# Reading a nanobody interface through its substitutions

The starting design was a 116-residue nanobody modelled against a DUF2358 domain-containing protein from Cyanophyceae. Structures and outcomes alike were computed rather than measured, with each effect judged by comparing predicted interfaces.

Target sequence: MDIDAVCDRIRQDYANFPADQSYELYAEDVYFRDPMNEFTGVDQYQEMIGFITRWFQQPRLVLHRLDKTSEQTFETHWTLSWITPLPWRPTVSVPGWTEYCLNDNGQVCSHIDSWHCSRWAVLGQVFGLGNQPHADQTPV

Starting nanobody sequence: EVQLVESGGGLVQPGRSLTLSCAASGFSVSNYAMGWYRQAPGKQRELVAAILGRLDGYIDSVKGRFTISRDNAKNSIYLQMNSLRPEDTALYYCAAKLWFGPEIYWGQGTQVTVSS

A model of the two together, with the target as the first chain:
Amino acid sequence: MDIDAVCDRIRQDYANFPADQSYELYAEDVYFRDPMNEFTGVDQYQEMIGFITRWFQQPRLVLHRLDKTSEQTFETHWTLSWITPLPWRPTVSVPGWTEYCLNDNGQVCSHIDSWHCSRWAVLGQVFGLGNQPHADQTPV
Amino acid sequence: EVQLVESGGGLVQPGRSLTLSCAASGFSVSNYAMGWYRQAPGKQRELVAAILGRLDGYIDSVKGRFTISRDNAKNSIYLQMNSLRPEDTALYYCAAKLWFGPEIYWGQGTQVTVSS
């Protein structure tokens, strides 16, 4: 699948998140990394999305832009949010970006997330510390 | 029947080290947000270190001196406290946040006193 077709499918996946993800776009041995997780394998990626689907309250993934960065690479810029199940229902909000790389078969072989906010900003929100408006922070 | 049991507190001189331990039961520490809070006399309880997955973080006043770690086999977390200062004197609590559940669980606390 060419990179433009992959990008169109990825845009749809962001709109459907966490439902109806296009796992067939991924190499079976895809490398995934984010600040919390690192693994190889599309099966592990499916398990992670399944965890989010099962346990996160009102998860939202907002795609702000998608930019091709080479003939085989593109990146997305996004914000992920969900409601923490504490009595006052605070929102966790994580702005970030993902770097995608395609292999010679046109499959996603690398998926690397980075955050525009600090590790402490995320951990604090998980523990229910204040919902302050975010400015760009040191990347994680 | 979630329980968190802290140990390792004590009286130490400034510049010395302590290791706090927190043994958890009733849940697995491996997939949950765990943290260390402290409460100095007359102050509010504050989160000073936390760990979730590969992610750890600290308040600025303890960065470079304190290290949180997790041992999944012992179902425990630790706080290595180096270069202790008098302002680190507090009751230290282990905390667990089941990040898809509604509660923060607390231990009973272990006292750390840093004094000459």

Residues were numbered sequentially along each chain, without an antibody numbering scheme.

The nanobody sat on a largely hydrophobic surface, using its framework as well as its binding loops, the CDRs. Its Ala33, Tyr37, Leu47, Ala50 and Lys97 gathered around target Phe127. In CDR2, Leu52 and Leu55 lay against target Met36, while Arg54 and Asp56 formed salt bridges with target Glu38 and Arg119, respectively. In CDR3, Trp99 and Phe100 met an aromatic patch formed by target Phe51, Trp55, Phe56 and Trp82. Each variant was made from, and compared with, the best design so far, called the template.

## 1. G53Y

The CDR2 substitution G53Y was predicted to improve binding. Glycine had only grazed target Met36, whereas tyrosine packed against it. Aromatic rings pair well with methionine's polarizable side chain, which probably accounted for the gain. Tyr53 was carried forward in the new template.

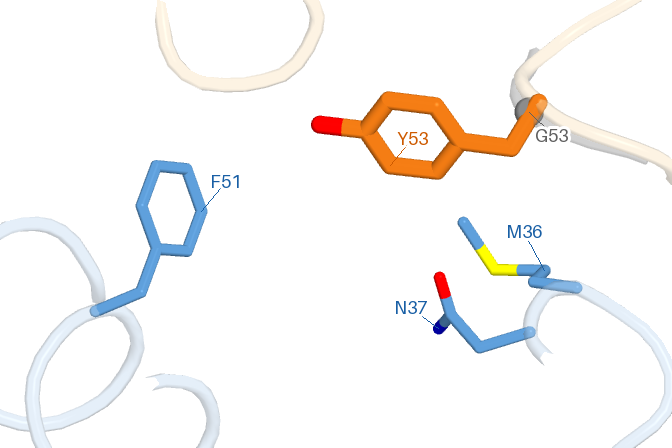
G53Y is shown with the old residue in gray, the new side chain in orange, and target Met36, Asn37 and Phe51 in blue. Throughout, dashed lines are the polar contacts of just the one model drawn; the text follows the consensus of the predictions, so the two can differ.

## 2. Y58N

Y58N, also in CDR2, underperformed in silico. Both side chains made only glancing contact with target Trp120. Elsewhere, binder Arg54 gained a backbone hydrogen bond to target Arg119 and no longer lay near the like-charged target Arg33, but binder Lys97 and Trp99 lost their packing against target Val126. Those losses may have outweighed the gains.

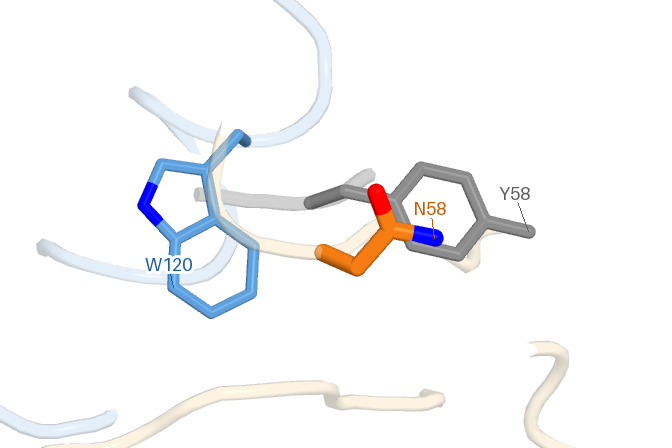
Y58N is shown beside target Trp120.

## 3. W99I

The calculation disfavored W99I in CDR3. Tryptophan had reached target Met36, Phe51, Phe56, Trp82 and Val126, while isoleucine merely brushed target Pro85. Binder Lys97 also lost its packing against target Val126. Hydrophobicity alone seemed insufficient here, since the short, branched side chain could not span the patch as the broad indole ring had.

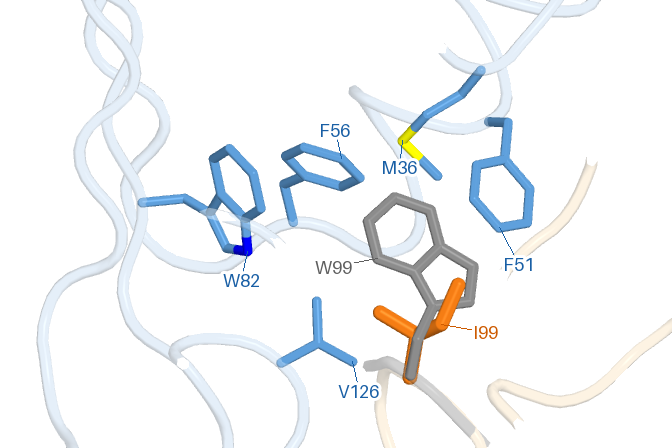
W99I is shown among target Met36, Phe51, Phe56, Trp82 and Val126.

## 4. Y58F

Y58F left predicted binding essentially unchanged, and the template kept Tyr58. Phenylalanine skimmed target Trp120 just as tyrosine had. Read alongside Y58N, this suggested that the ring mattered and the hydroxyl was dispensable, perhaps because the ring supported the nanobody's own structure around CDR2.

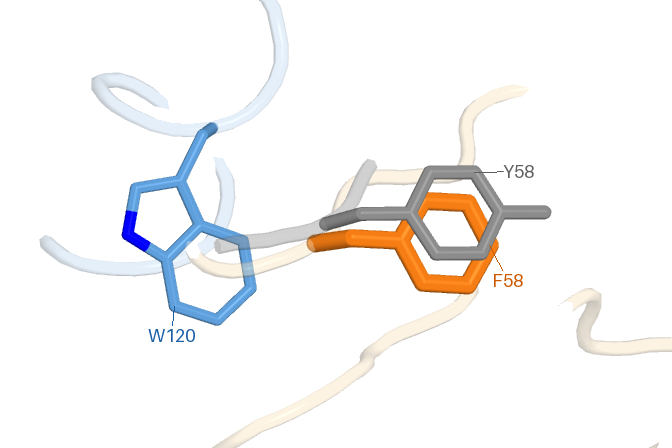
Y58F appears next to target Trp120.

## 5. L55Q

L55Q was predicted to impair binding severely. In the template, this CDR2 leucine nestled among target Pro35, Met36, Trp115, Arg119, Val122 and Leu123. With glutamine, the nanobody could not be placed reliably, leaving no new contacts to interpret. Burying a polar amide in this mostly nonpolar pocket would probably cost hydrogen bonds to water without replacing them.

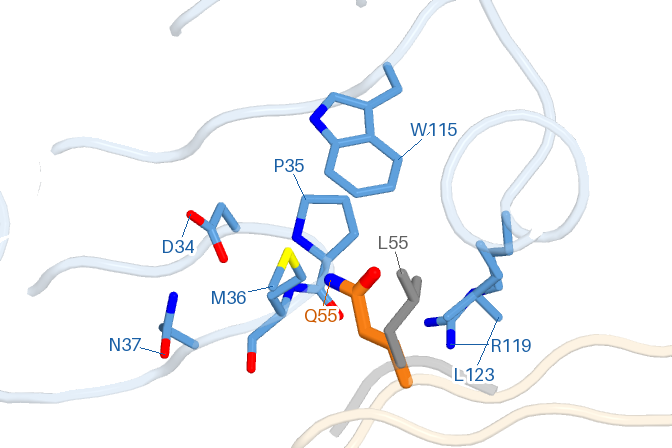
L55Q is laid onto the template's pose, with target residues including Pro35, Met36, Trp115, Arg119 and Leu123.

## 6. L55E

L55E was strongly disfavored by the calculation. Leucine's packing gave way to an uncertain binding geometry. Target Arg119 might have looked like a partner for glutamate, but the surrounding pocket was largely hydrophobic, and a nearby positive charge probably could not repay the cost of stripping water from a carboxylate.

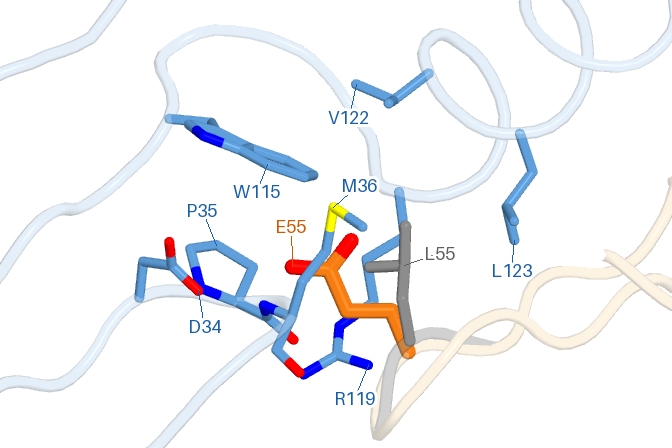
L55E is overlaid on the template's pose near target Met36, Trp115, Arg119, Val122 and Leu123.

## 7. F100Y

In CDR3, F100Y performed about as well as the template in silico and was not adopted. Tyrosine kept phenylalanine's contacts with target Phe51 and Trp55 and also reached target Phe56. The site appeared to accept either ring, and the extra contact brought no clear advantage.

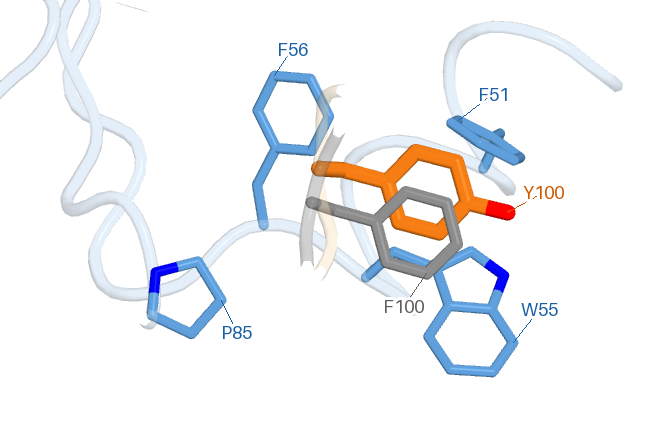
F100Y is shown with target Phe51, Trp55, Phe56 and Pro85.

## 8. W99R

W99R was predicted to destabilize the complex greatly. Tryptophan had lain against target Met36, Val126 and the aromatic patch, but no dependable arrangement emerged with arginine. Although arginine can stack on aromatic rings, its charge and flexibility probably made it a poor stand-in. Together with W99I, this pointed to a need for a large, flat, mostly nonpolar side chain.

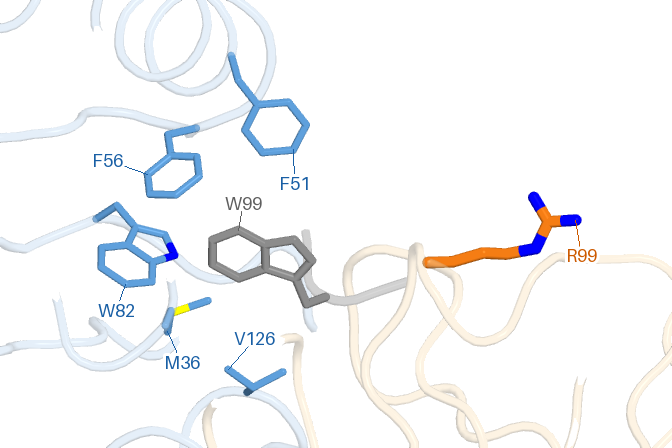
W99R is placed on the template's pose among target Met36, Phe51, Phe56, Trp82 and Val126.

## 9. A50R

The A50R variant underperformed by a wide margin in silico. At the start of CDR2, alanine's methyl group had fitted against target Leu123 and Phe127, whereas the arginine variant had no well-defined pose. A long, charged side chain likely found neither room nor a polar partner in this close hydrophobic contact.

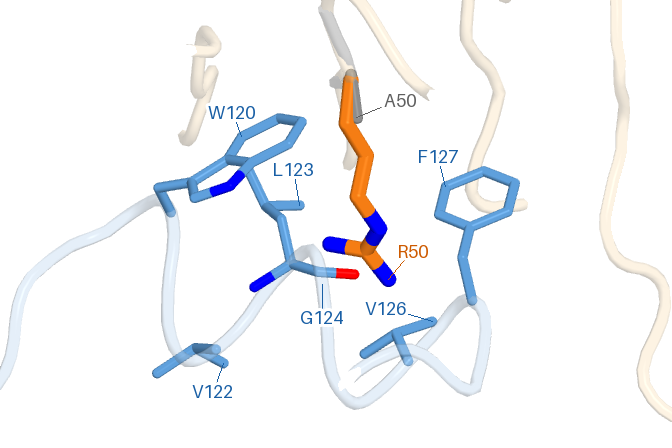
A50R is superimposed on the template's pose, with target residues including Trp120, Leu123, Val126 and Phe127.

## 10. L55W

L55W was predicted to diminish binding sharply. Leucine had occupied the pocket lined by target Met36, Trp115 and Leu123, and with tryptophan the nanobody's placement became unreliable. Because tryptophan is also hydrophobic, size or shape was the likelier problem. With the glutamine and glutamate results, this suggested a pocket selective for both nonpolar character and moderate bulk.

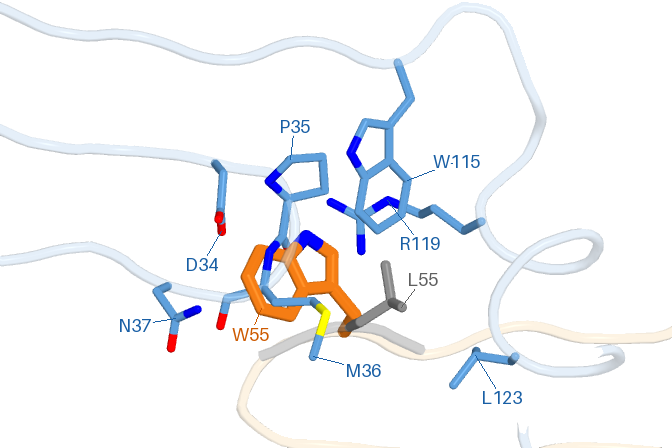
L55W is laid onto the template's pose near target Pro35, Met36, Trp115, Arg119 and Leu123.

## 11. G57F

The calculation heavily disfavored G57F in CDR2. Glycine had scarcely met target Trp120 and Leu123, and the phenylalanine variant yielded no trustworthy pose. Light contact need not mean spare room: the ring may have crowded the target helix, or the loop may have relied on backbone angles that glycine adopts most easily.

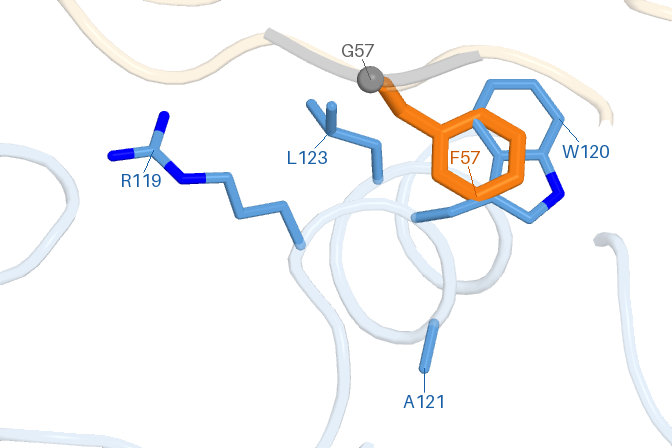
G57F is overlaid on the template's pose beside target Arg119, Trp120, Ala121 and Leu123.

## 12. L52M

L52M, in CDR2, was predicted to impair binding substantially. Leucine had rested against target Met36, and methionine kept that contact while reaching target Leu123 and Val126. Binder Arg54 also ceased to lie near target Arg33. These contacts did not explain the loss, though leucine's branched, less flexible shape may have helped organize the loop.

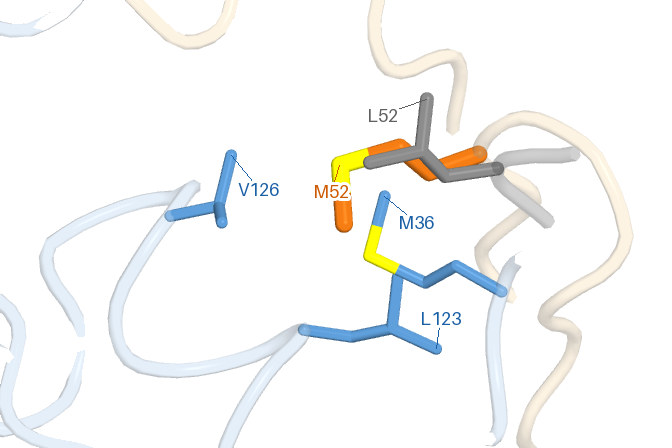
L52M is shown with target Met36, Leu123 and Val126.

## 13. I51Y

I51Y underperformed the template in silico. At this CDR2 position, both residues had only marginal contact with target Leu123, and the other change was that binder Arg54 no longer neighbored target Arg33. The interface offered no clear cause, so the larger ring may instead have disturbed packing within the nanobody.

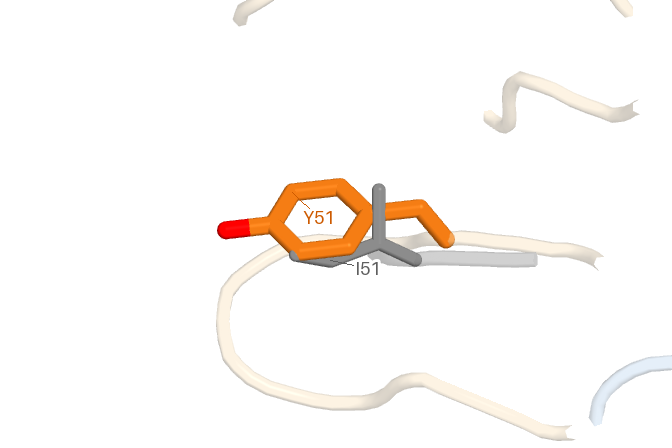
I51Y is shown with no target residue close enough to be drawn.

## 14. R54Y

R54Y was predicted to destabilize the complex markedly. In the template, this CDR2 arginine hydrogen-bonded to the backbone of target Asp34 and Asn37, paired backbone to backbone with target Met36, and lay along target Met36, Asn37 and Glu38. The tyrosine variant could not be positioned with confidence. Arginine's reach and hydrogen-bond donors apparently mattered more than any repulsion from nearby target Arg33.

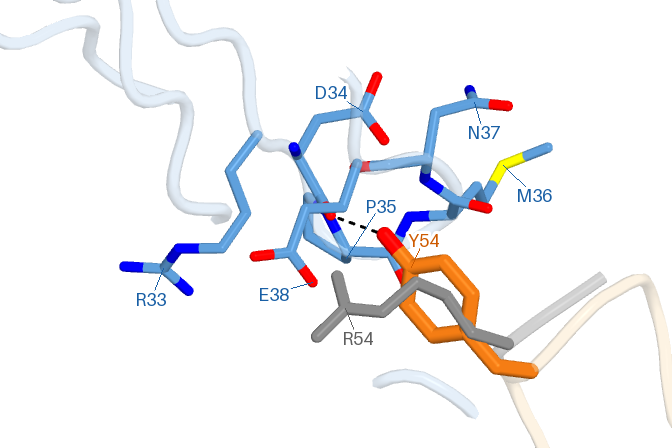
R54Y is shown along the target segment from Arg33 to Glu38.

## 15. K97W

The CDR3 substitution K97W was strongly disfavored by the calculation. Lysine had packed against target Val126 and Phe127 and hydrogen-bonded to the Val126 backbone, while tryptophan left the binding mode unresolved. Lysine's slender carbon chain and polar tip probably suited both jobs in a space that a rigid indole could not easily enter.

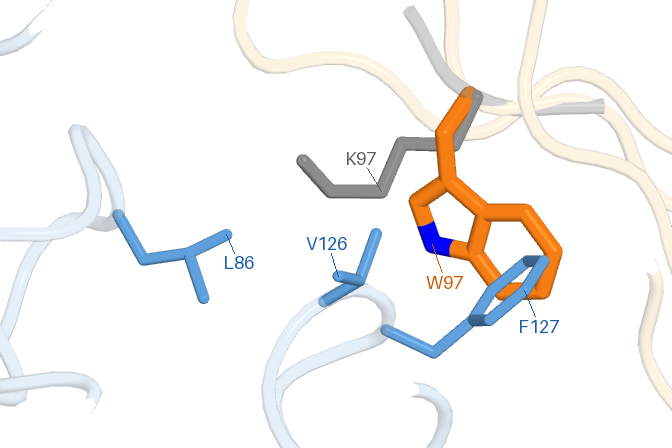
K97W is placed on the template's pose with target Leu86, Val126 and Phe127.

## 16. G101V

G101V was predicted to diminish binding. Glycine and valine both just grazed target Pro85, so the contacts left the result unexplained. One possibility was that valine, which branches close to the backbone, restricted a bend in CDR3 without adding useful packing.

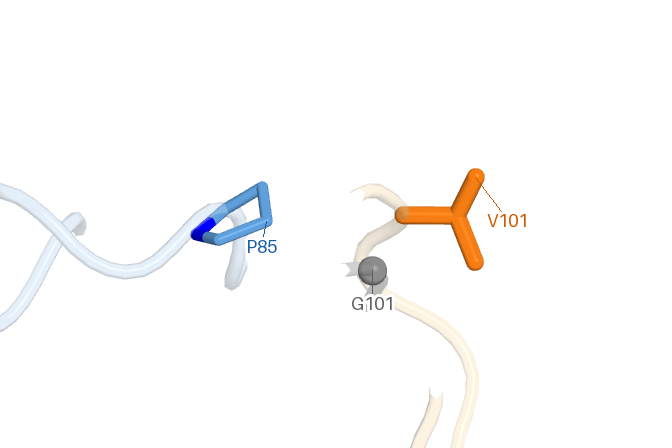
G101V appears beside target Pro85.

## 17. L52F

With L52F, the nanobody fell far short of the template in silico. Leucine had contacted target Met36, but phenylalanine gave no credible placement. Since methionine had also fared poorly, this position seemed to depend on leucine's particular shape more than on hydrophobicity in general.

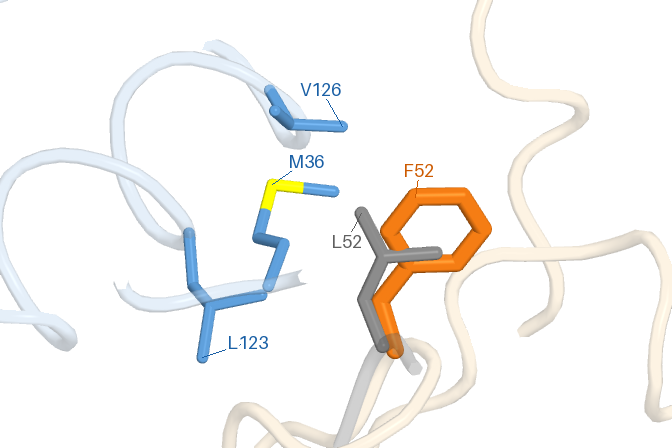
L52F is shown near target Met36, Leu123 and Val126.

## 18. I104Y

I104Y, in CDR3, was predicted to boost binding greatly. Isoleucine had hardly reached target Phe127, whereas tyrosine packed against target Leu86 and Phe127 and hydrogen-bonded to the Phe127 backbone. Elsewhere, binder Pro102 gained packing against target Pro85, binder Arg54 no longer lay near target Arg33, and binder Trp99 lost its packing against target Val126. The gain plausibly came from a ring long enough to reach the hydrophobic surface, tipped with a hydroxyl able to engage the backbone. This variant became the template.

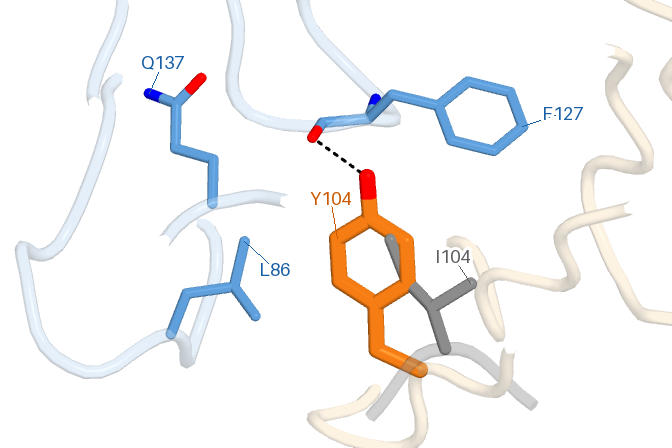
I104Y is shown with target Leu86, Phe127 and Gln137.

## The final design

The best design overall combined G53Y and I104Y and was predicted to bind far better than the starting nanobody.

Final nanobody sequence: EVQLVESGGGLVQPGRSLTLSCAASGFSVSNYAMGWYRQAPGKQRELVAAILYRLDGYIDSVKGRFTISRDNAKNSIYLQMNSLRPEDTALYYCAAKLWFGPEYYWGQGTQVTVSS

Its interface was modelled with confidence and included both starting salt bridges. The framework also met the target's C-terminal tail, with binder Tyr37 against target Thr138 and binder Trp106 against target Thr138 and Val140.

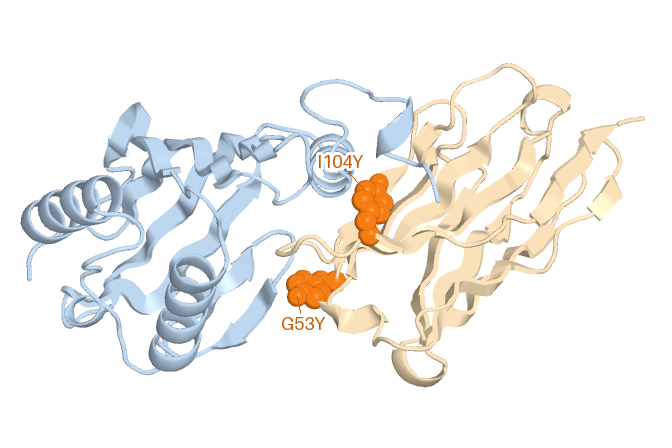
The final complex is shown with the target in pale blue, the binder in pale orange, and the G53Y and I104Y side chains as orange spheres.

## What this target wanted from a binder

The predictions favored a closely fitted hydrophobic interface. On the binder, this meant a small Ala50 against target Leu123 and Phe127, leucines at positions 52 and 55 around target Met36, and the broad Trp99 ring on the aromatic patch. They also favored binder Arg54 and Lys97, whose long side chains could combine packing with polar contacts. Either phenylalanine or tyrosine served at binder positions 58 and 100.

The predicted gains came from tyrosines at binder positions 53 and 104, which turned slight contacts with target Met36 and Phe127 into fuller packing. Added bulk was not favored at every lightly engaged site, however, as binder Ile51, Gly57 and Gly101 showed. The calculations also argued against polar or oversized residues at binder position 55, arginine at 50, and removal of the aromatic ring at 58 or 99.